# Shaping a minibinder against an Acinetobacter DUF1828 protein

The surface this binder covers is made of a short helix and neighbouring loops on a DUF1828 domain-containing protein from Acinetobacter. It mixes nonpolar side chains with charged and polar ones. The binder, 68 residues long, meets it with two helices and the loop between them.

Target sequence: MKTFDLVIHTPKNLQEGGDEASGKLTAIQTLIKFDNINWRQLLVRQLQFDGDNASFTVTDLETEQTLKLSLNAFSRSADLEFRIESDIVVITPQKDVFGLITRKIKDYIDFKNIDFGTARQYLLYFLNGESDVLAQCYKQTKVKTSLSH

Starting binder sequence: KYRYFVELFDEMKAMGEKIDDLAARRLLGWAREYLSKEEFRRLLEYVLDYARETGDKRLAEIVREFMQ

Backbone model:
């Protein structure tokens, strides 16, 4: 059974603020922790403290991979928005300036503008050990952005 | 989008303390960037009404700065 370490970071200068660490959680227990967070309250707290973003950091104790969900301060969509970072490696093809040579480039997962529902789904993929699905999502996002111009 | 900013301000109220000046300025500055002029005016009136009801003169002053 997969277990996870969790760190929840709340913006500083609160009596209850700082890091909350939980160890050896199941996937379900971890998801419940995410769902119980009042993200709007954390966003309000971020407005009070410059440069201190709320985050939800999960480490898979088997793979030692880590996923960090950070709350963006100023959403362009006027809705909750997340940045999702991980040490999951993604190999992407890249063409040179003239489109003649394709090379494989090492990258790390970094989703920059993710709505709440998608962020929750990506967390669920990670908790279920579906790092390959996350990597594929990231690859598809980069391909679509390049083609859309 | 107006509703999103009202909900954020309502969360500030629910924290049970005086509205933080910096947080109020950032919320209103953020809202000004995204809301229509009419929606922003409605938000300013909403916040100003709250400031008057609670006697928060500093918050009222902040709101008036955005009304200019």
């Amino acid at each position: 059974m997969k277990t996870f370490d969790l760190v929840i970071h709340t913006p500083k200068n609160l009596q209850e603020g700082g890091d909350e660490a939980s160890g050896k959680l199941t996937a379900i227990q971890t998801l419940i922790k995410f769902d119980n967070i009042n993200w709007r309250q954390l966003l309000v707290r971020q407005l009070q403290f410059d440069g201190d973003n709320a985050s939800f950091t999960v480490t898979d104790l088997e793979t030692e991979q880590t996923l960090k969900l950070s709350l963006n301060a100023f959403s362009r969509s006027a809705d909750l928005e997340f940045r999702i970072e991980s040490d999951i490696v993604v190999i992407t093809p890249q063409k040179d300036v003239f489109g003649l040579i394709t090379r494989k480039i090492k990258d790390y997962i970094d989703f920059k503008n993710i709505d709440f529902g998608t962020a929750r789904q990506y967390l669920l993929y990670f908790l279920n050990g579906e790092s390959d699905v996350l990597a594929q999502c990231y690859k598809q996002t980069k391909v679509k952005t390049s083609l859309s111009h | 989008k107006y509703r999103y900013f009202v909900e954020l301000f309502d969360e500030m109220k629910a924290m049970g303390e005086k509205i933080d000046d910096l947080a109020a300025r950032r919320l209103l500055g953020w809202a000004r960037e995204y809301l229509s002029k009419e929606e922003f005016r409605r938000l300013l009136e909403y916040v100003l009404d709250y400031a008057r009801e609670t006697g928060d003169k500093r918050l009222a002053e902040i709101v008036r700065e955005f009304m200019q």

All structures and outcomes here are computed predictions, and none has been tested in the laboratory. Each variant is built from and compared with the reference, the best design so far, which at first is the starting binder. Substitutions always refer to the binder.

## Around the target helix

Q: Does p.Asp20Pro with p.Arg26Ile weaken predicted binding?

A: Yes, severely. In the reference, binder Asp20, in the connecting loop, rests against target Gln48. Arg26, on the binder's second helix, forms a salt bridge with target Asp50 and a hydrogen bond to the backbone of target Leu47. Isoleucine's side chain can make neither bond, but the variant has no reliable modelled placement, and the two substitutions cannot be judged separately.

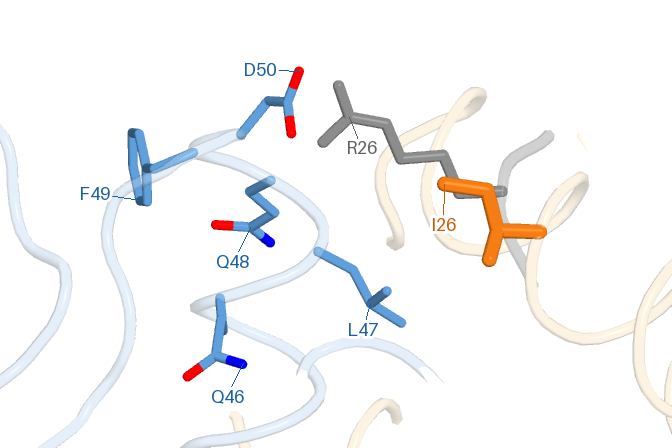
Binder p.Arg26Ile near target Leu47 and Asp50, with the old side chain gray, the new one orange and target residues blue. Here and below, any dashes link polar atoms that lie close in one sampled model; some don't hold up in repeat predictions, and the text doesn't count them.

Q: Is p.Arg26Leu with p.Trp30Tyr an upgrade?

A: No, a predicted downgrade. Binder Trp30, one turn beyond Arg26, lies against target Leu43, Phe74 and Ser75 and hydrogen-bonds to the Ser75 backbone. The pair shrinks that ring and removes the arginine's charge. Either change could matter, and the new contacts are too uncertain to read.

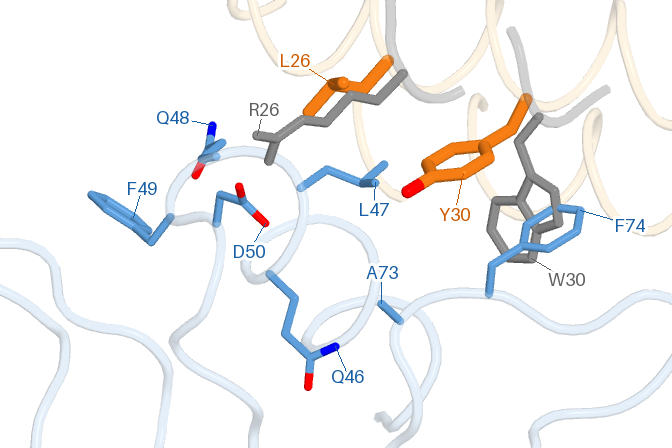
Binder p.Arg26Leu and p.Trp30Tyr beside target Leu47, Asp50 and Phe74.

Q: Does p.Glu11Arg undermine what the reference already does well?

A: Yes, it is predicted to undermine it. Glu11, on the binder's first helix, hydrogen-bonds to target Asn38 and touches target Gln41 and Val44. Arginine brings a positive charge near target Arg40, so repulsion is plausible, though no dependable bound arrangement is available to confirm it.

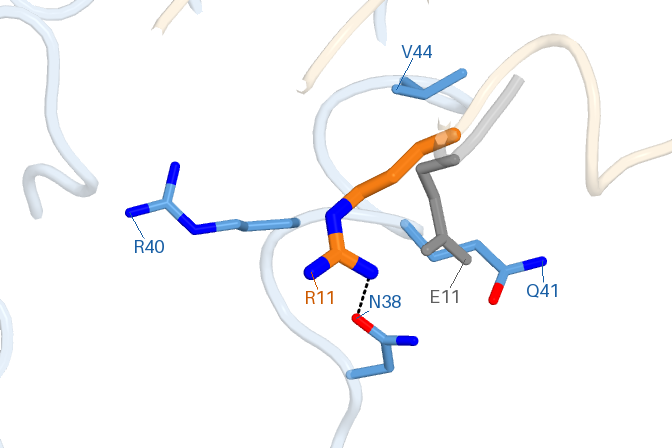
Binder p.Glu11Arg among target Asn38, Arg40, Gln41 and Val44.

## Along the binder's second helix

Q: Does p.Tyr34Val weaken predicted binding?

A: No, it greatly strengthens it in the prediction, and this variant becomes the reference. Binder Tyr34 hydrogen-bonds to the backbone of target Ser75 and Arg76 and leans on target Arg76 and Ala78. Valine keeps only the packing against Arg76, while binder Leu27 gains contact with target Leu47. A smaller side chain may let the helix settle better, outweighing the lost hydrogen bonds.

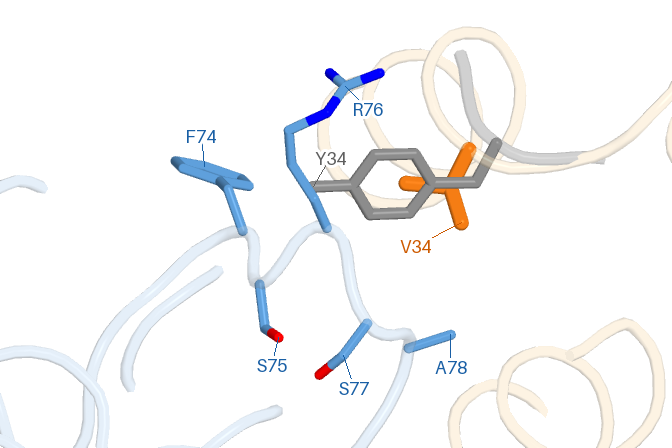
Binder p.Tyr34Val beside the target loop from Phe74 to Ala78.

Q: Is p.Leu22Arg an upgrade?

A: No, more of a sidegrade in the prediction. Binder Leu22 only grazes target Leu47 and Gln48, whereas arginine reaches target Asp50 to form a salt bridge. Charges at the edge of an interface are already well served by water, which may explain why pairing them adds so little. Leucine stays.

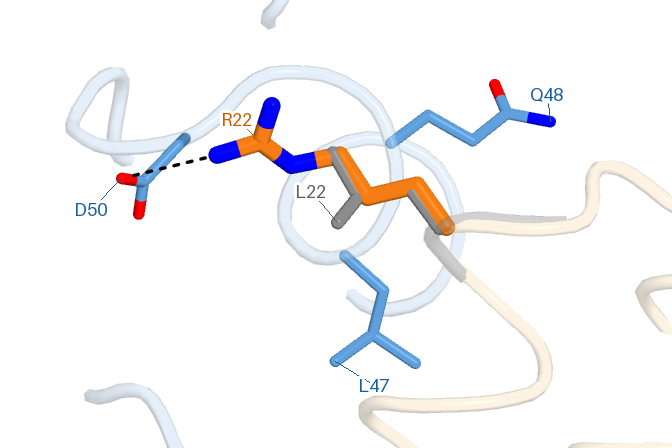
Binder p.Leu22Arg with target Leu47, Gln48 and Asp50.

Q: Does p.Ala23Ser undermine the reference's fit to the target?

A: Yes, the modelled fit is worse. Binder Ala23 nestles against target Leu47 and Gln48. Serine merely brushes these and target Val44, and binder Asp20 loses its contact with Gln48. A hydroxyl probably sits poorly beside nonpolar side chains that offer it no hydrogen bond.

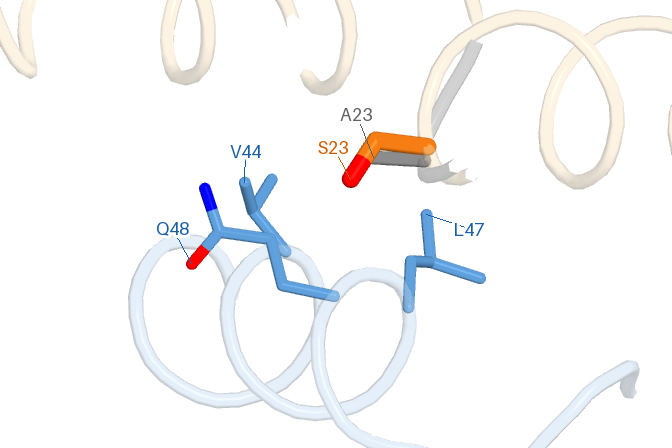
Binder p.Ala23Ser facing target Val44, Leu47 and Gln48.

Q: Does p.Leu22Ser weaken predicted binding?

A: Yes, it does. Binder Leu22 skims target Leu47 and Gln48, and serine skims only Leu47, a difference too small to explain the result. Serine favors helices less than leucine or arginine does, so the cost may lie within the binder itself.

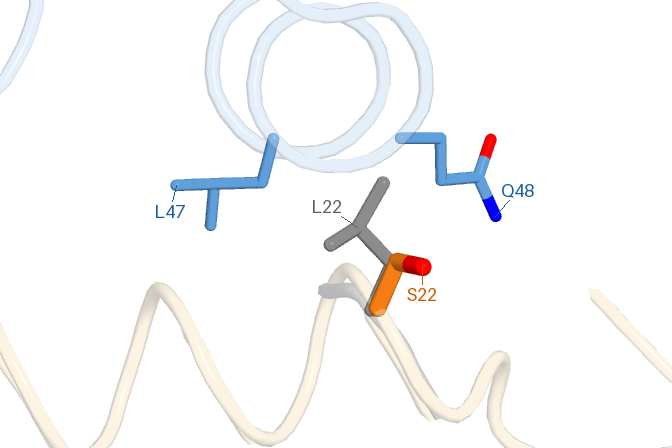
Binder p.Leu22Ser near target Leu47 and Gln48.

Q: Is p.Arg26Ile with p.Glu33Tyr an upgrade?

A: No, a steep predicted downgrade. In the reference, binder Arg26 bonds to target Asp50 and the Leu47 backbone and also touches target Phe74. Binder Glu33 makes a backbone hydrogen bond with target Arg76. The variant cannot be placed with confidence. Every pair that removes Arg26 fares worse, which suggests the arginine matters, although it is never replaced alone.

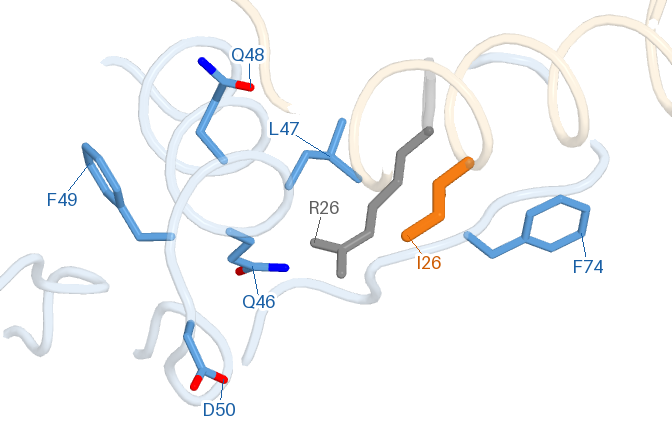
Binder p.Arg26Ile beside target Leu47, Asp50 and Phe74.

Q: Does p.Trp30Asn undermine what the reference does well?

A: No, it is predicted to build on it, and the new reference carries Asn30 alongside Val34. Tryptophan spans target Leu43, Phe74 and Ser75, while asparagine touches Phe74 and hydrogen-bonds to the backbone of target Ala73. Binder Glu33 and Val34 now reach Phe74, although binder Arg26 leaves it and binder Leu27 leaves target Leu47. Removing bulk seems to let this end of the helix gather around the target's ring.

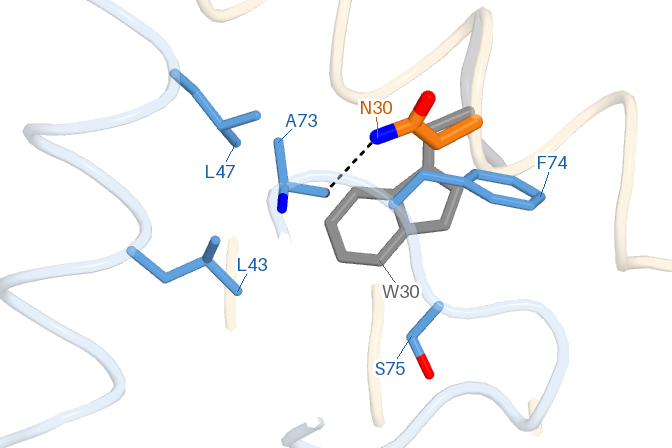
Binder p.Trp30Asn with target Leu43, Ala73, Phe74 and Ser75.

Q: Does p.Ala23Lys weaken predicted binding?

A: Yes, sharply. Lysine keeps alanine's contacts with target Leu47 and Gln48, reaches target Val44 and adds a hydrogen bond to Gln48. Farther along, binder Glu33 loses its backbone bond with target Arg76. The added contacts probably cannot repay the cost of holding a charge against a largely nonpolar patch.

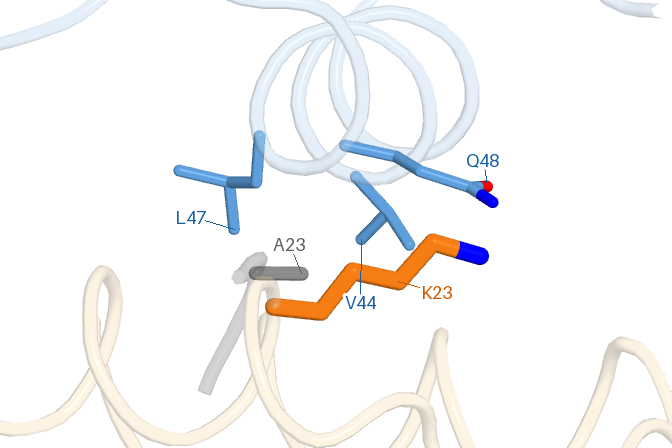
Binder p.Ala23Lys facing target Val44, Leu47 and Gln48.

## The connecting loop and the helices on either side

Q: Is p.Asp20Tyr with p.Asn30Met an upgrade?

A: No, a large predicted downgrade. Binder Asp20 touches target Gln48, and binder Asn30 engages target Ala73 and Phe74. Both replacements are bigger and less polar, so crowding is possible at either site. With no trustworthy model of the complex, the cause stays open.

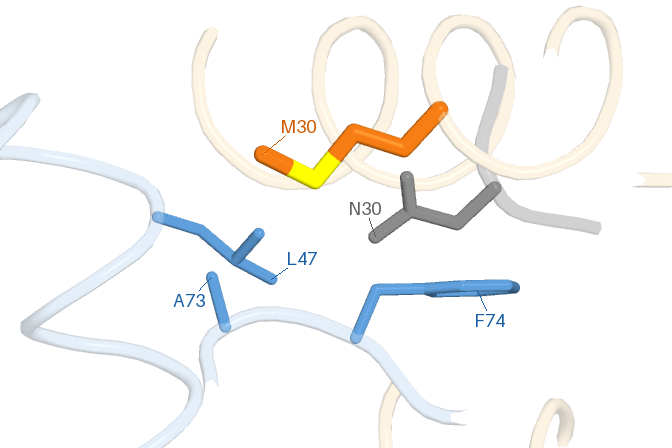
Binder p.Asn30Met near target Leu47, Ala73 and Phe74.

Q: Does p.Asp20Pro alone undermine the reference?

A: No, it keeps pace in the prediction, and Asp20 is retained. Proline touches target Gln48 as aspartate does, although binder Arg26 loses its salt bridge to target Asp50. The loop apparently tolerates proline's rigid ring. That points to p.Arg26Ile as the likelier problem in their earlier pairing, though the reference has since changed.

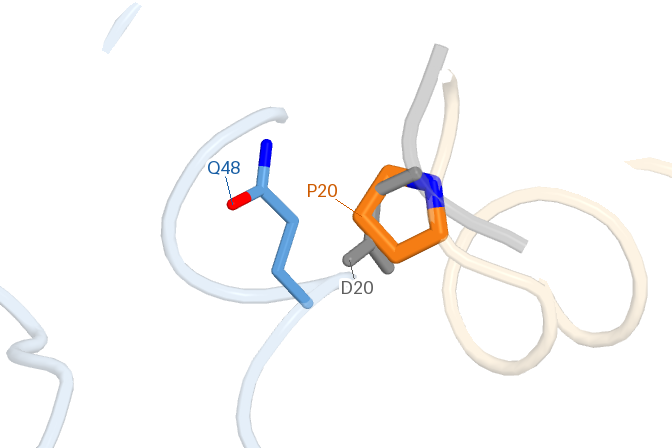
Binder p.Asp20Pro next to target Gln48.

Q: Does p.Leu8Met with p.Glu11Phe weaken predicted binding?

A: Yes, by a wide margin. On the binder's first helix, methionine keeps leucine's contacts with target Arg40 and Leu43 and adds target Val44. Phenylalanine trades glutamate's contact with Val44 for target Asn38. Binder Glu7 stops packing against Arg40, and binder Met15 leaves target Gln41. Losing a negative charge near Arg40 may contribute, but neither substitution is isolated.

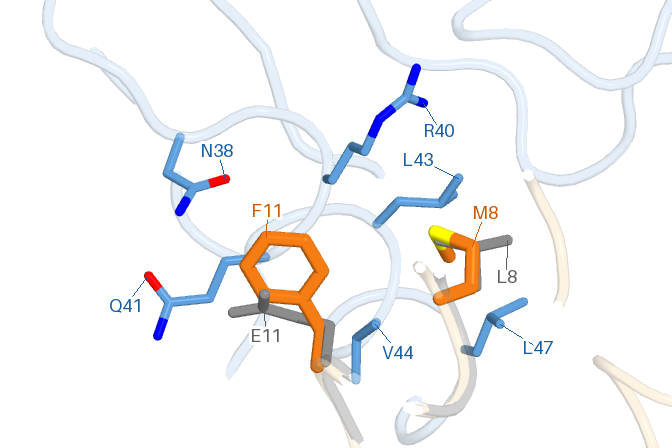
Binder p.Leu8Met and p.Glu11Phe with target Asn38, Arg40, Leu43 and Val44.

Q: Is p.Val34Trp an upgrade?

A: No, a major downgrade by prediction. Binder Val34 sits against target Phe74 and Arg76. Tryptophan exchanges Phe74 for target Ala78, much as the original tyrosine is arranged, and binder Glu33 loses its backbone bond with Arg76. Both aromatic residues trail valine, suggesting that this site suits a compact side chain.

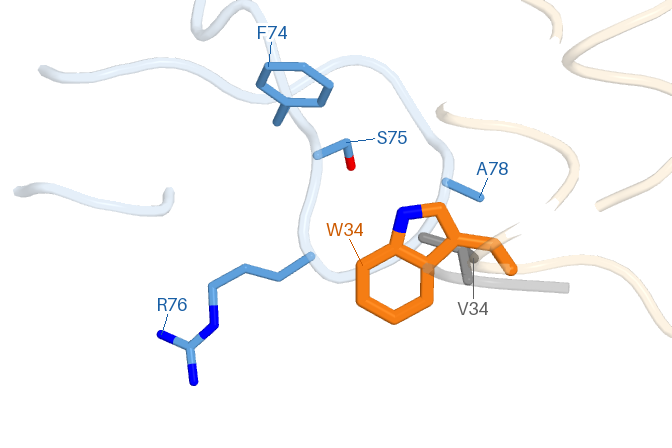
Binder p.Val34Trp beside target Phe74, Arg76 and Ala78.

Q: Does p.Glu11His with p.Met15Ile undermine the reference's fit?

A: Yes, it is predicted to undermine it badly. Binder Glu11 and Met15, a turn apart, together cover target Arg40, Gln41, Val44 and Arg45. Histidine drops the negative charge, and isoleucine is shorter and more branched than methionine. Either could spoil the fit, but the variant's position on the target is uncertain.

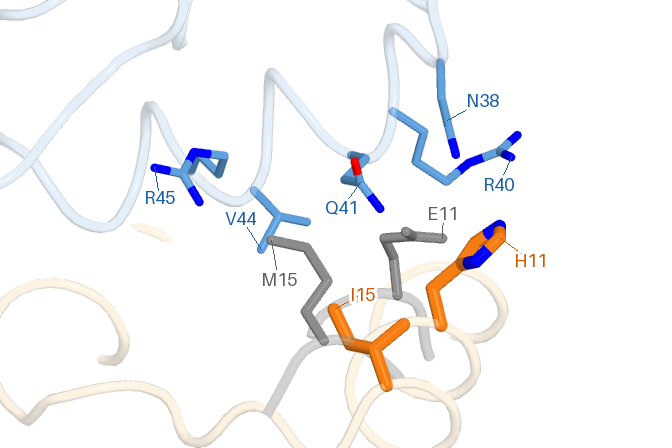
Binder p.Glu11His and p.Met15Ile, laid onto the reference's pose, near target Arg40, Gln41, Val44 and Arg45.

Q: Does p.Glu7Asp with p.Ala23Phe weaken predicted binding?

A: No, predicted binding strengthens, and both substitutions enter the reference. On the first helix, aspartate preserves glutamate's salt bridge to target Arg40. Phenylalanine covers target Val44 and Leu47, where alanine meets Leu47 and Gln48, and binder Met12 now reaches Gln48. A ring on this nonpolar patch is an attractive explanation, but the credit belongs to the pair.

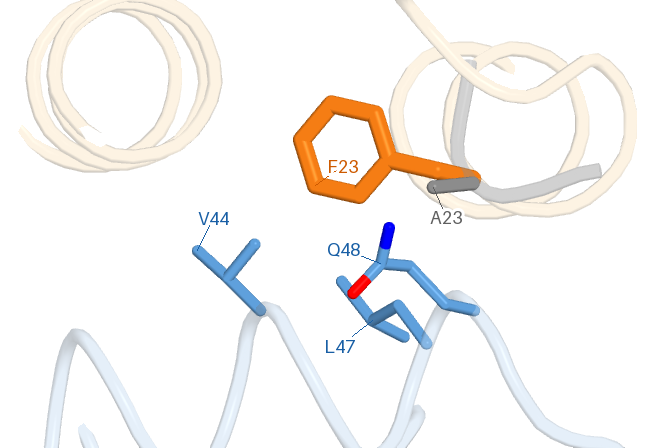
Binder p.Ala23Phe facing target Val44, Leu47 and Gln48.

Q: Is p.Phe23Thr with p.Asn30Gln an upgrade?

A: No, a heavy predicted downgrade. Threonine gives up the ring's packing against target Val44 and Leu47, scarcely reaching Leu47 and Gln48. Glutamine still touches target Phe74 and bonds to the target Ala73 backbone, but binder Glu33 loses Phe74 and binder Arg26 loses a bond to the target Gln46 backbone. Lost nonpolar cover and added length at binder position 30 may both contribute.

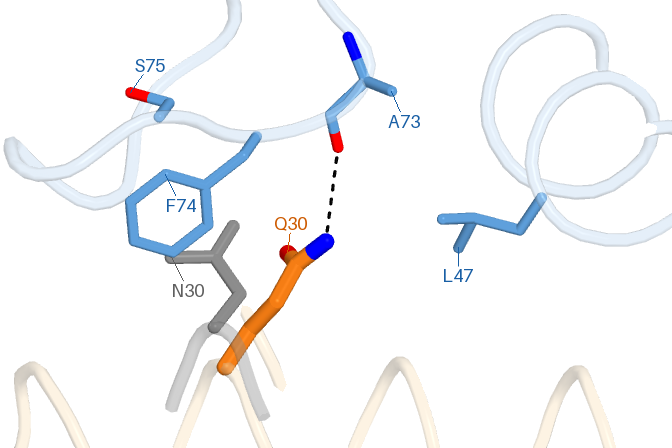
Binder p.Asn30Gln near target Ala73, Phe74 and Ser75.

## The rim of the interface

Q: Does p.Tyr4Arg undermine what the reference does well?

A: Yes, the predicted loss is large. Binder Tyr4, early in the first helix, lies against target Ala78 and Asp79. Arginine forms a salt bridge with Asp79, but it and binder Lys1 both lose contact with Ala78, and the bridge from binder Asp7 to target Arg40 disappears. The new charge pair seems a poor exchange for the support the ring provides.

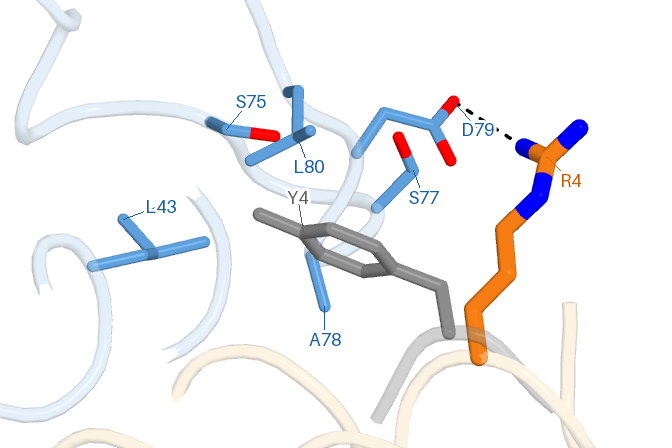
Binder p.Tyr4Arg beside target Ala78, Asp79 and Leu80.

Q: Does p.Glu17Gln weaken predicted binding?

A: No, modelled binding looks unaffected, and Glu17 stays. This binder loop residue forms a salt bridge with target Arg45 and a hydrogen bond with target Gln48. Glutamine keeps only the hydrogen bond, and binder Met15 loses contact with Arg45. The charge therefore appears dispensable here.

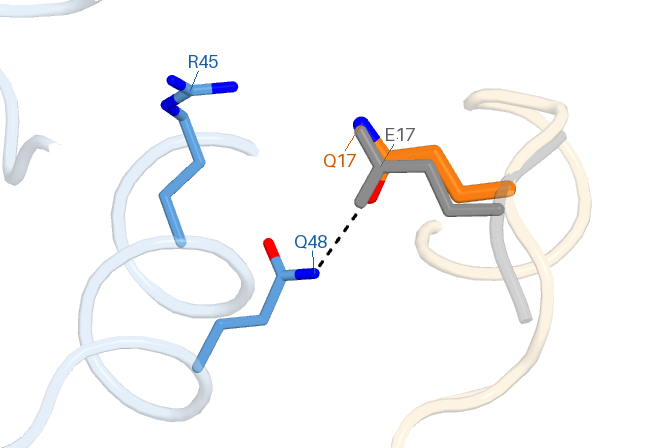
Binder p.Glu17Gln with target Arg45 and Gln48.

## The whole interface

The best design carries p.Glu7Asp, p.Ala23Phe, p.Trp30Asn and p.Tyr34Val. It ranks far above the starting binder, and its interface is predicted with confidence.

Final binder sequence: KYRYFVDLFDEMKAMGEKIDDLFARRLLGNAREVLSKEEFRRLLEYVLDYARETGDKRLAEIVREFMQ

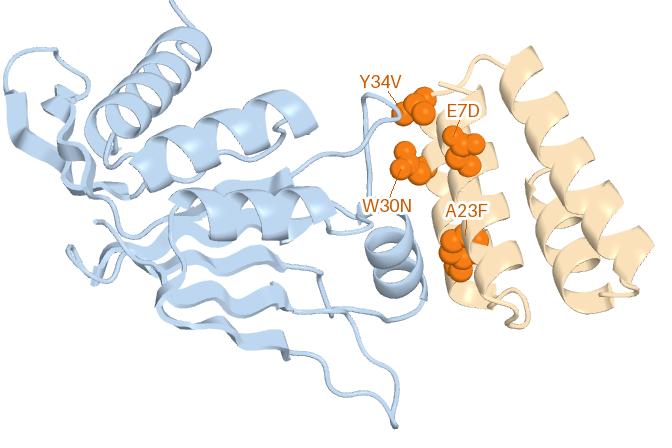
The final complex, with the target pale blue, the binder pale orange and side chains that differ from the start as orange spheres.

The predictions favor nonpolar cover over target Leu43, Val44 and Leu47, supplied by binder Leu8, Met12, Met15 and Phe23. Near target Phe74 they favor compact side chains, with binder Asn30 and Val34 each supported by a single substitution. Around this core they favor keeping binder Tyr4 against target Ala78 and Asp79, acidic residues at binder positions 7 and 11 near target Arg40, and binder Arg26 bonding to the backbone at the end of the target helix.

The binder's edge is more forgiving, accepting glutamine at 17, proline at 20 and arginine at 22. The predictions argue against serine at 22, polar or charged residues at 23, arginine at 4 or 11, and large rings at 30 or 34. On this target they reward side chains of suitable size and polarity more consistently than an extra hydrogen bond or salt bridge.